User: An arginine on a strand of the target, ribosomal protein L7/L12 C-terminal domain-containing protein, meets two loops of this nanobody at once.

Target: MSESAPSSPCPECGQPQTVTEQGLSLIARCGGCGWMVATTNPHHPIMDRTPYTLRVRAGDLPTASAVARLAVALGIGVKRARDLIAQDLPVAENVLALEAIRLHGVLAGAGLQVGITPPLRWPLERRD

Starting nanobody: EVQLVESGGGLVQAGGSLRLSCVASGIDVSRYYIAWYRQPPGNERDWVATIYGDTGELADSVKGRFTVSRDNAKNTLYLQMNSLEPEDTATYYCWDQSNNIWGQGTLVTVSS

In silico complex, binder last:
């Protein structure tokens, strides 16, 4: 459990509070009286409301392999996967940052070249 | 080895036009996502355009003035820049997102 240094006095008892990040929340907790409050973590990608679009291309994969990998990765039919790649159609539209990050991981992990528009503000895990 | 080489930059007066080229080797540009970026003097690189399907997606600051295209036979991307403004002054790069490879850049200077 991580802790952040600066804290205001507890509003109930005046004792120091600790502030920690826990996923989507910043949590302030009083060690003295047990008072606590949770608030939204402003540094989390969930705060990014940009609508993203994702597309895929085969890169160095044979086209049939890319089609099969896309079909498996998304649970869609081979004919639809073929059309998405051949026509460079969106595989996902109007998705928020967390879903775009997740989908990128799935699609790149399947060996596909992934395009995201607009460019994603958040770091992506890379496998070199 | 993947390489991207930009060309076509130069000095142009405001209101003028230039066409930039990005020649790729080591990859087939139709099978990868390659984007145009620019770096104004003293600033960070900004996204400009990417080709998707038969069309391009462009940054808001250049919509209506720039277009992006691809010639698969020449393995080349183009950025057509019209109605240039002094704020378009920058080094223009193409970037292969998947391999994290940048070209050397081509300088565009727009004088008033």
């Amino acid at each position: 459990m991580s802790e952040s240094a600066p804290s205001s006095p507890c509003p109930e008892c005046g004792q120091p509070q600790t502030v920690t990040e826990q996923g989507l929340s910043l949590i302030a907790r009083c060690g003295g009286c047990g008072w606590m409050v949770a608030t939204t973590n402003p540094h989390h990608p969930i705060m990014d409301r940009t609508p993203y679009t994702l597309r895929v291309r085969a890169g160095d994969l044979p086209t049939a392999s890319a089609v099969a990998r896309l079909a498996v990765a998304l649970g869609i039919g081979v004919k639809r996967a073929r059309d998405l790649i051949a026509q460079d159609l969106p595989v996902a539209e109007n998705v928020l940052a967390l879903e775009a990050i997740r989908l990128h991981g799935v699609l790149a992990g399947a060996g596909l070249q992934v395009g995201i528009t607009p460019p994603l503000r958040w770091p992506l895990e890379r496998r070199d | 080895e993947v390489q991207l080489v930009e060309s076509g930059g130069g000095l142009v007066q405001a209101g003028g036009s230039l066409r930039l080229s990005c020649v790729a080797s080591g990859i087939d540009v139709s099978r990868y996502y390659i984007a145009w970026y620019r770096q104004p003097p003293g600033n960070e690189r900004d996204w400009v355009a990417t080709i998707y399907g038969d069309t391009g997606e462009l940054a808001d600051s250049v919509k209506g003035r720039f277009t992006v295209s691809r010639d698969n036979a020449k393995n080349t991307l183009y950025l057509q820049m019209n109605s240039l403004e002094p704020e378009d002054t920058a080094t223009y790069y193409c970037w292969d997102q998947s391999n994290n490879i940048w070209g050397q850049g081509t300088l565009v200077t727009v004088s008033s």

How do they fit together?

Model: That arginine, R57, hydrogen-bonds to the backbone of both CDR1 and CDR2. The site spans target strands R55–R57 and Q113–T117 and nearby loops. Numbering is sequential along each chain, not an antibody scheme. All structures and outcomes here are computed, with no experiment behind them.

User: Binder S30 grazes target R57, while binder R31 hydrogen-bonds to the target backbone at G59 and L61. Does S30G+R31P weaken predicted binding?

Model: Yes, greatly, and no reliable pose emerges. Proline lacks both arginine's side-chain donors and a backbone NH, though glycine may also loosen CDR1.

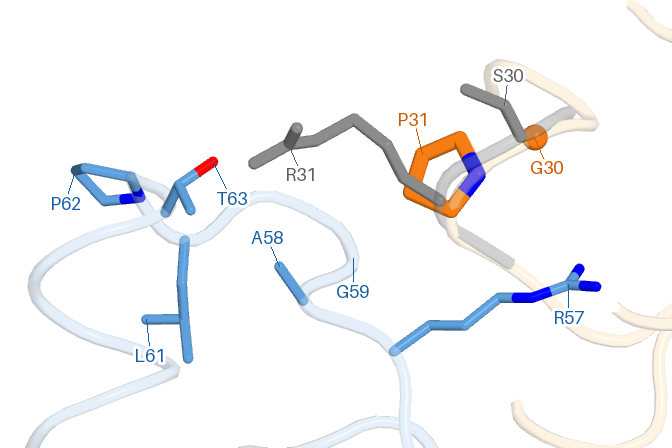
S30G+R31P near target R57, G59 and L61, with old side chains gray, new ones orange and target residues blue. The close-ups each come from a single predicted structure, whose polar contacts are dashed; the text follows the consensus of the predictions, so the two can differ.

User: Binder Y32 contacts target R57, G59, D60 and Q113. With R31I+Y32L, should we expect improvement?

Model: No, expect a steep decline, with the placement uncertain. Neither hydrophobic side chain can hydrogen-bond to the target loop, which probably matters.

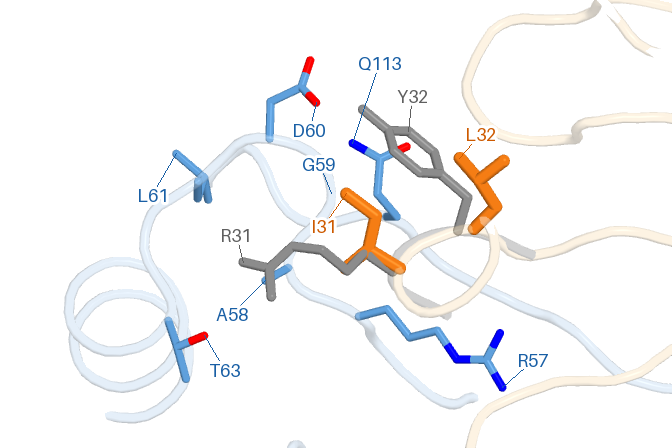
R31I+Y32L, overlaid on the earlier pose, near target G59, D60 and L61.

User: Binder G53 bonds through its backbone to target D88, and binder S98 bonds to target Q113. How does G53R+S98T stack up against the start?

Model: Far behind in the prediction, with no dependable contacts to inspect. Arginine may not fit where glycine sits, but either mutation could be responsible.

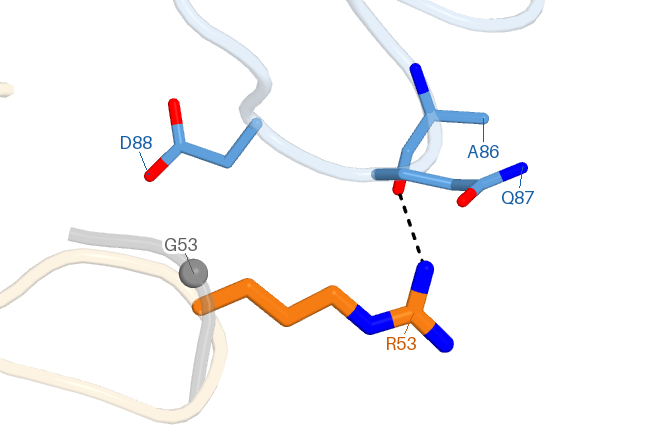
G53R beside target Q87 and D88.

User: Predict the consequence of Y32H, replacing the ring that rests on target G59 and Q113.

Model: Probably no change in engagement, so the start stays. Histidine keeps the R57, G59 and D60 contacts, apparently covering most of tyrosine's role. Packing on Q113 goes, while binder Q97 gains a bond to target V114's backbone.

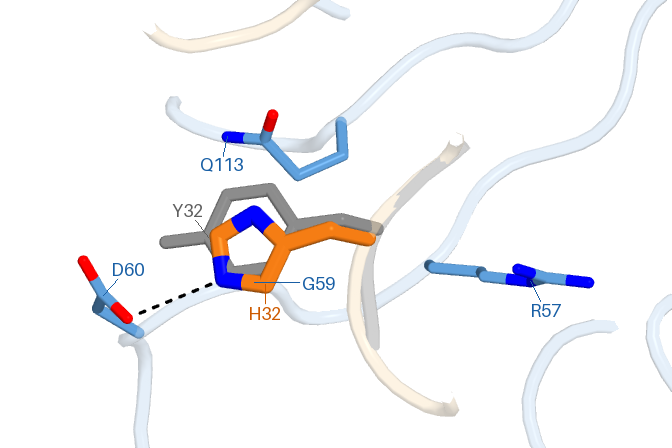
Y32H among target R57, G59, D60 and Q113.

User: Binder Y33 lies across both target strands and hydrogen-bonds to target V56 and D88. Does R31D+Y33S make a weaker binder?

Model: Yes, predicted binding is much weaker, without a convincing pose. Serine probably leaves the strands uncovered, and aspartate cannot donate arginine's hydrogen bonds.

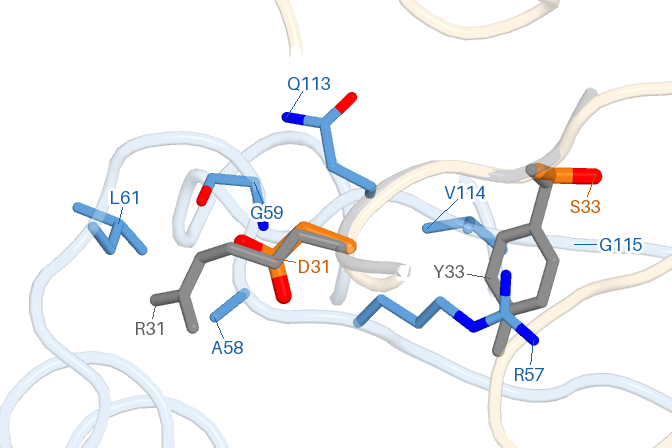
R31D+Y33S, overlaid on the earlier pose, near target R57, G59 and V114.

User: Binder Y52 rests on target R55, G115 and T117, bonding to I116 and T117. If we introduce Y32N+Y52V, should the binder improve?

Model: Yes, improvement is expected, and this becomes the best design so far. N32 keeps only its backbone bond to target R57, and V52 touches only R55. However, binder W47 gains target P118, binder T50 meets T117, and binder E57 forms a salt bridge with R55. Smaller side chains may let the nanobody settle differently, though neither mutation is isolated.

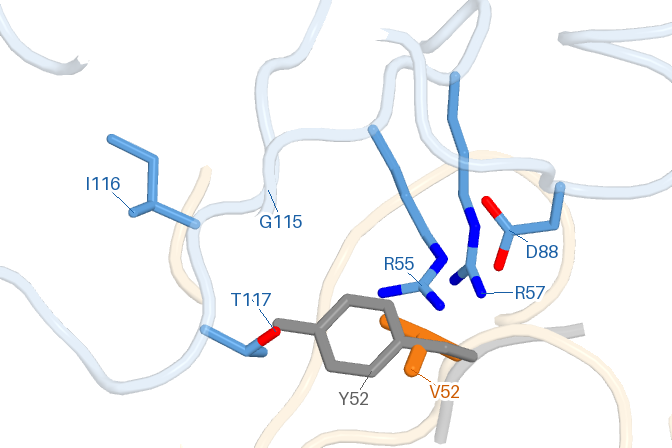
Y52V near target R55, G115 and T117.

User: Binder V52 now touches target R55, and binder Q97 bonds to target V114's backbone. How does V52Y+Q97E compare with that design?

Model: It is predicted to fall far behind, with no trustworthy pose. The start accommodates Y52, so suspicion falls on the new negative charge, but the pairing leaves that unproven.

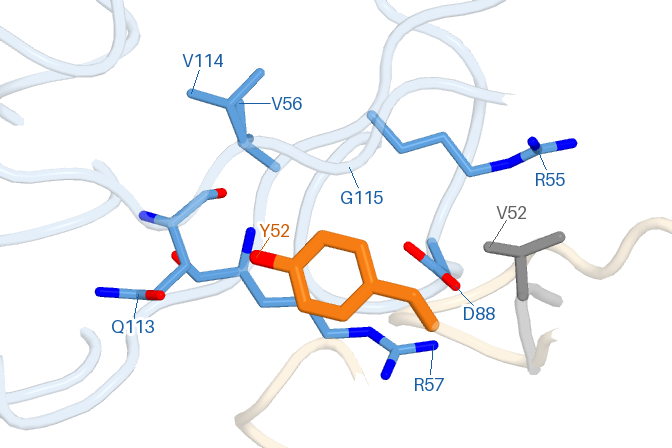
V52Y, overlaid on the earlier pose, near target R55 and G115.

User: What does Y33T alone do to engagement, removing the ring that spans the target strands?

Model: Predicted engagement is far weaker, and the docking becomes uncertain. Threonine is probably too small to cover that surface.

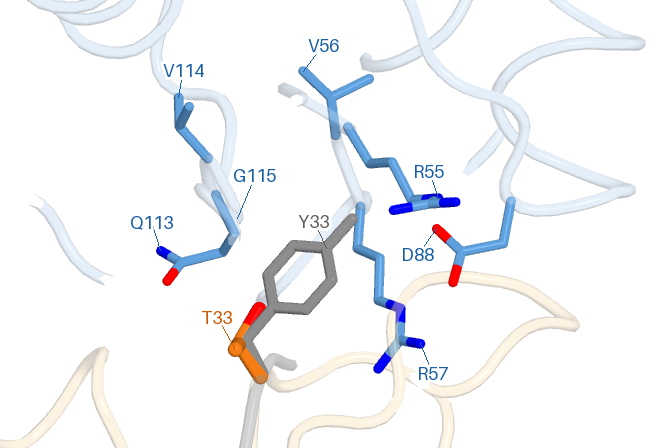
Y33T, overlaid on the earlier pose, against target R55–R57 and Q113–G115.

User: Binder R31 now bonds to target T63 as well as G59 and L61, and binder N32's backbone holds target R57. Does R31Y+N32V weaken binding?

Model: Yes, it is modelled as weaker. V32 keeps the backbone bond and adds packing on target Q113, but Y31 merely leans on G59. Losing arginine's hydrogen bonds plausibly outweighs the added packing.

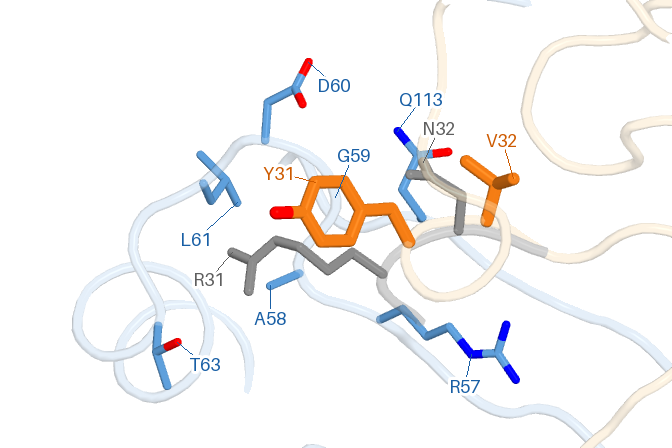
R31Y+N32V near target G59, L61, T63 and Q113.

User: Should we expect a gain from N32S, where asparagine makes only that backbone bond to target R57?

Model: No, expect a decline. Serine makes the same bond, so the contacts don't explain it.

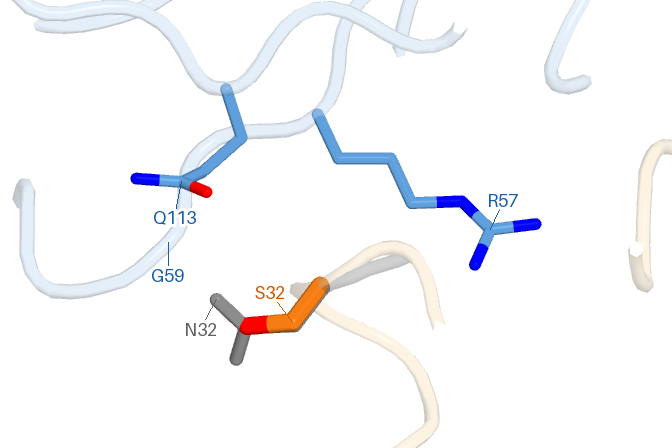
N32S near target R57, G59 and Q113.

User: Binder S98 now only brushes target Q113. Where does S98L stand against the best design so far?

Model: Far behind, by prediction, with no settled binding mode. A bulky hydrophobic group may crowd this polar edge or reshape CDR3.

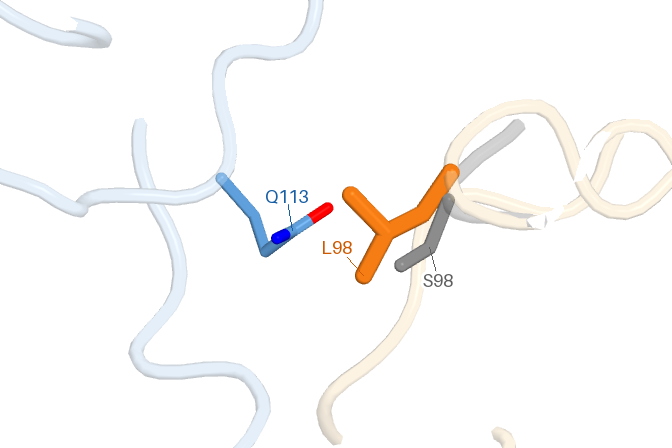
S98L, overlaid on the earlier pose, beside target Q113.

User: Predict the effect of N32H, again at the residue whose backbone holds target R57.

Model: Stronger engagement is predicted, and H32 is carried forward. It retains that bond, packs against target G59 and Q113, and hydrogen-bonds to Q113, as does binder S98. The polar ring seems to reach surface that asparagine and serine miss.

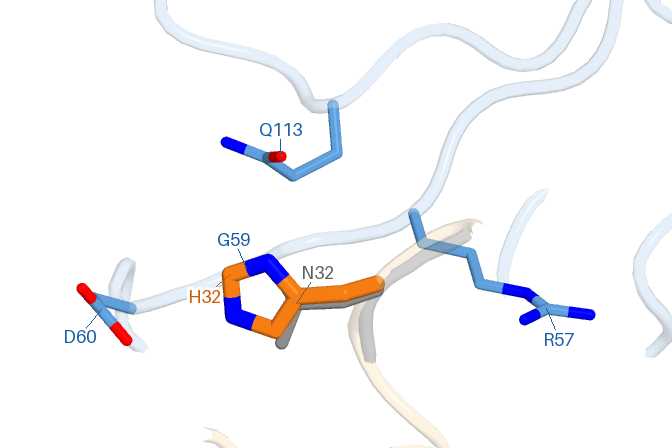
N32H among target R57, G59, D60 and Q113.

User: Binder T50 sits against target T117, and binder G53 still bonds to target D88. Does T50K+G53L weaken the binder?

Model: Yes, sharply in the prediction, leaving no credible pose. Leucine may crowd the approach to D88, or lysine may fit poorly against T117.

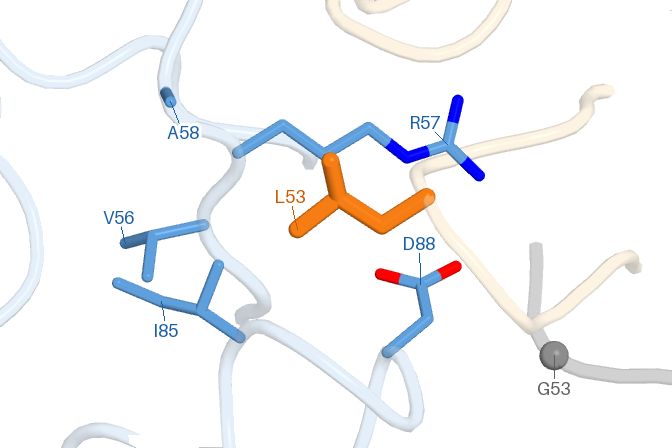
G53L, overlaid on the earlier pose, near target R57 and D88.

User: Binder Y33 covers the strands and bonds to target V56 and D88, while binder I51's backbone bonds to target R57. Should Y33F+I51Y bring improvement?

Model: Yes, improvement is expected, and both are kept. F33 covers both strands without tyrosine's hydrogen bonds, suggesting that the ring is what counts. Y51 keeps the backbone bond, and binder H32 trades packing on target Q113 for a bond to D60. Which mutation brings the gain is unresolved.

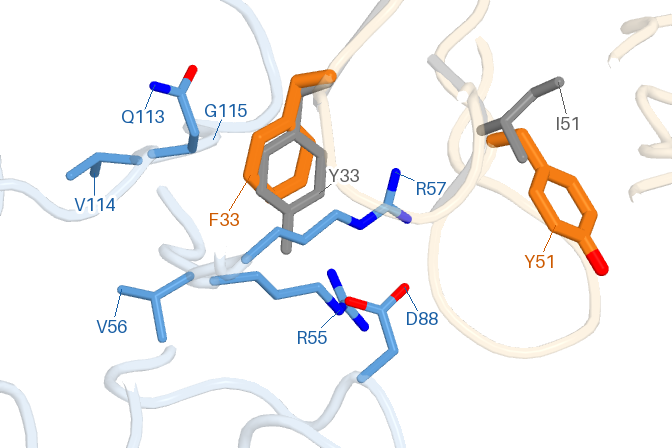
Y33F+I51Y near target R55–R57, D88 and Q113–G115.

User: Binder R31 holds target G59, L61 and T63, and binder G53 holds target D88. How does R31N+G53D rank against the best design so far?

Model: Its computed binding is far behind. N31 keeps G59 but loses L61 and T63, and D53 finds no stable partner. Asparagine is probably too short, and target D88 may repel the aspartate.

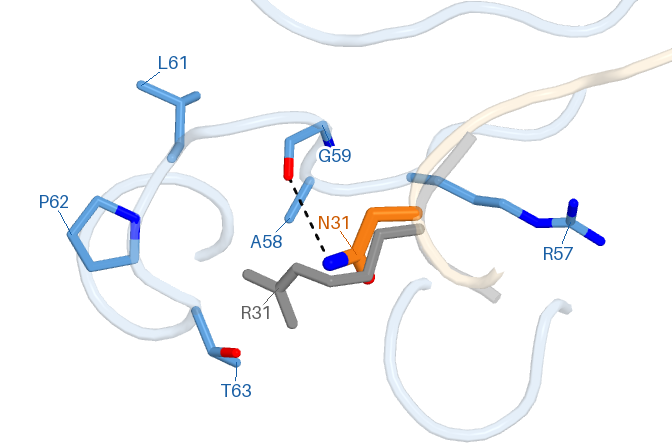
R31N near target G59, L61 and T63.

User: Binder H32 touches target R57, G59 and D60. What is the predicted consequence of H32Y?

Model: Probably no change in engagement, so H32 stays. Tyrosine adds packing on target Q113 and a bond to D60's backbone, yet the two polar rings again seem interchangeable.

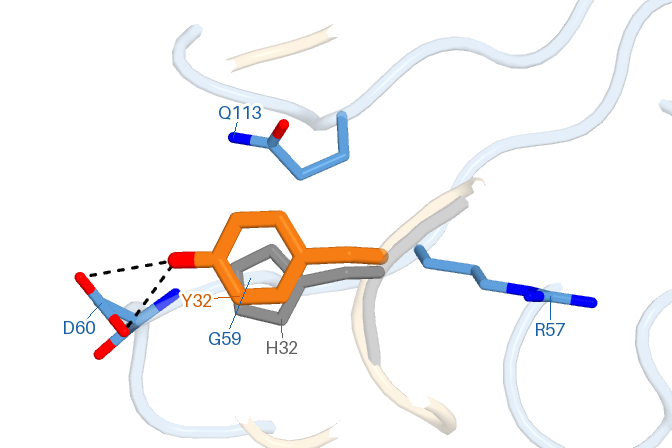
H32Y among target R57, G59, D60 and Q113.

User: Which design is best overall?

Model: The one carrying Y32H+Y33F+I51Y+Y52V, predicted to bind far better than the start, with a confidently modelled interface.

Final nanobody: EVQLVESGGGLVQAGGSLRLSCVASGIDVSRHFIAWYRQPPGNERDWVATYVGDTGELADSVKGRFTVSRDNAKNTLYLQMNSLEPEDTATYYCWDQSNNIWGQGTLVTVSS

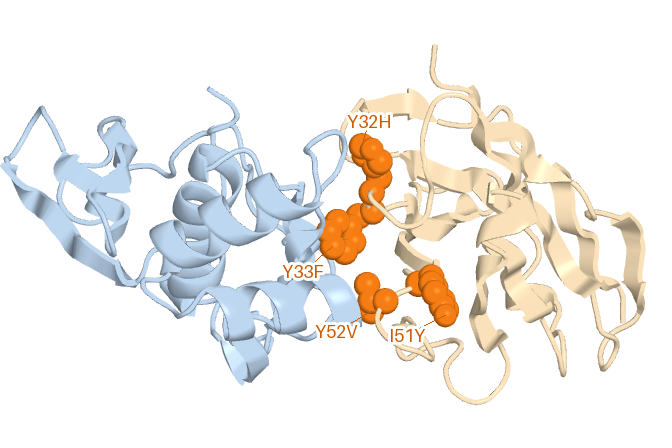
The final complex, with the target pale blue, the binder pale orange and side chains that differ from the start as orange spheres.

User: What does this target want from a binder?

Model: The predictions favor an aromatic ring at binder position 33, lying across both target strands, with no need for a hydroxyl. Beside it, they favor histidine or tyrosine at 32 near target G59 and D60, and arginine at 31 reaching G59, L61 and T63.

In CDR2, the favored combination has Y51's backbone on target R57, a compact V52 against R55, and glycine at 53 beside D88. Binder W47, T50 and Q97 extend the interface to target P118 and P119, T117 and V114, respectively.

The predictions discourage small residues at binder position 33, serine at 32 and leucine at 98. Every trial replacing binder R31 or G53 also fares worse, though always alongside another mutation, so keeping them is prudent rather than proven.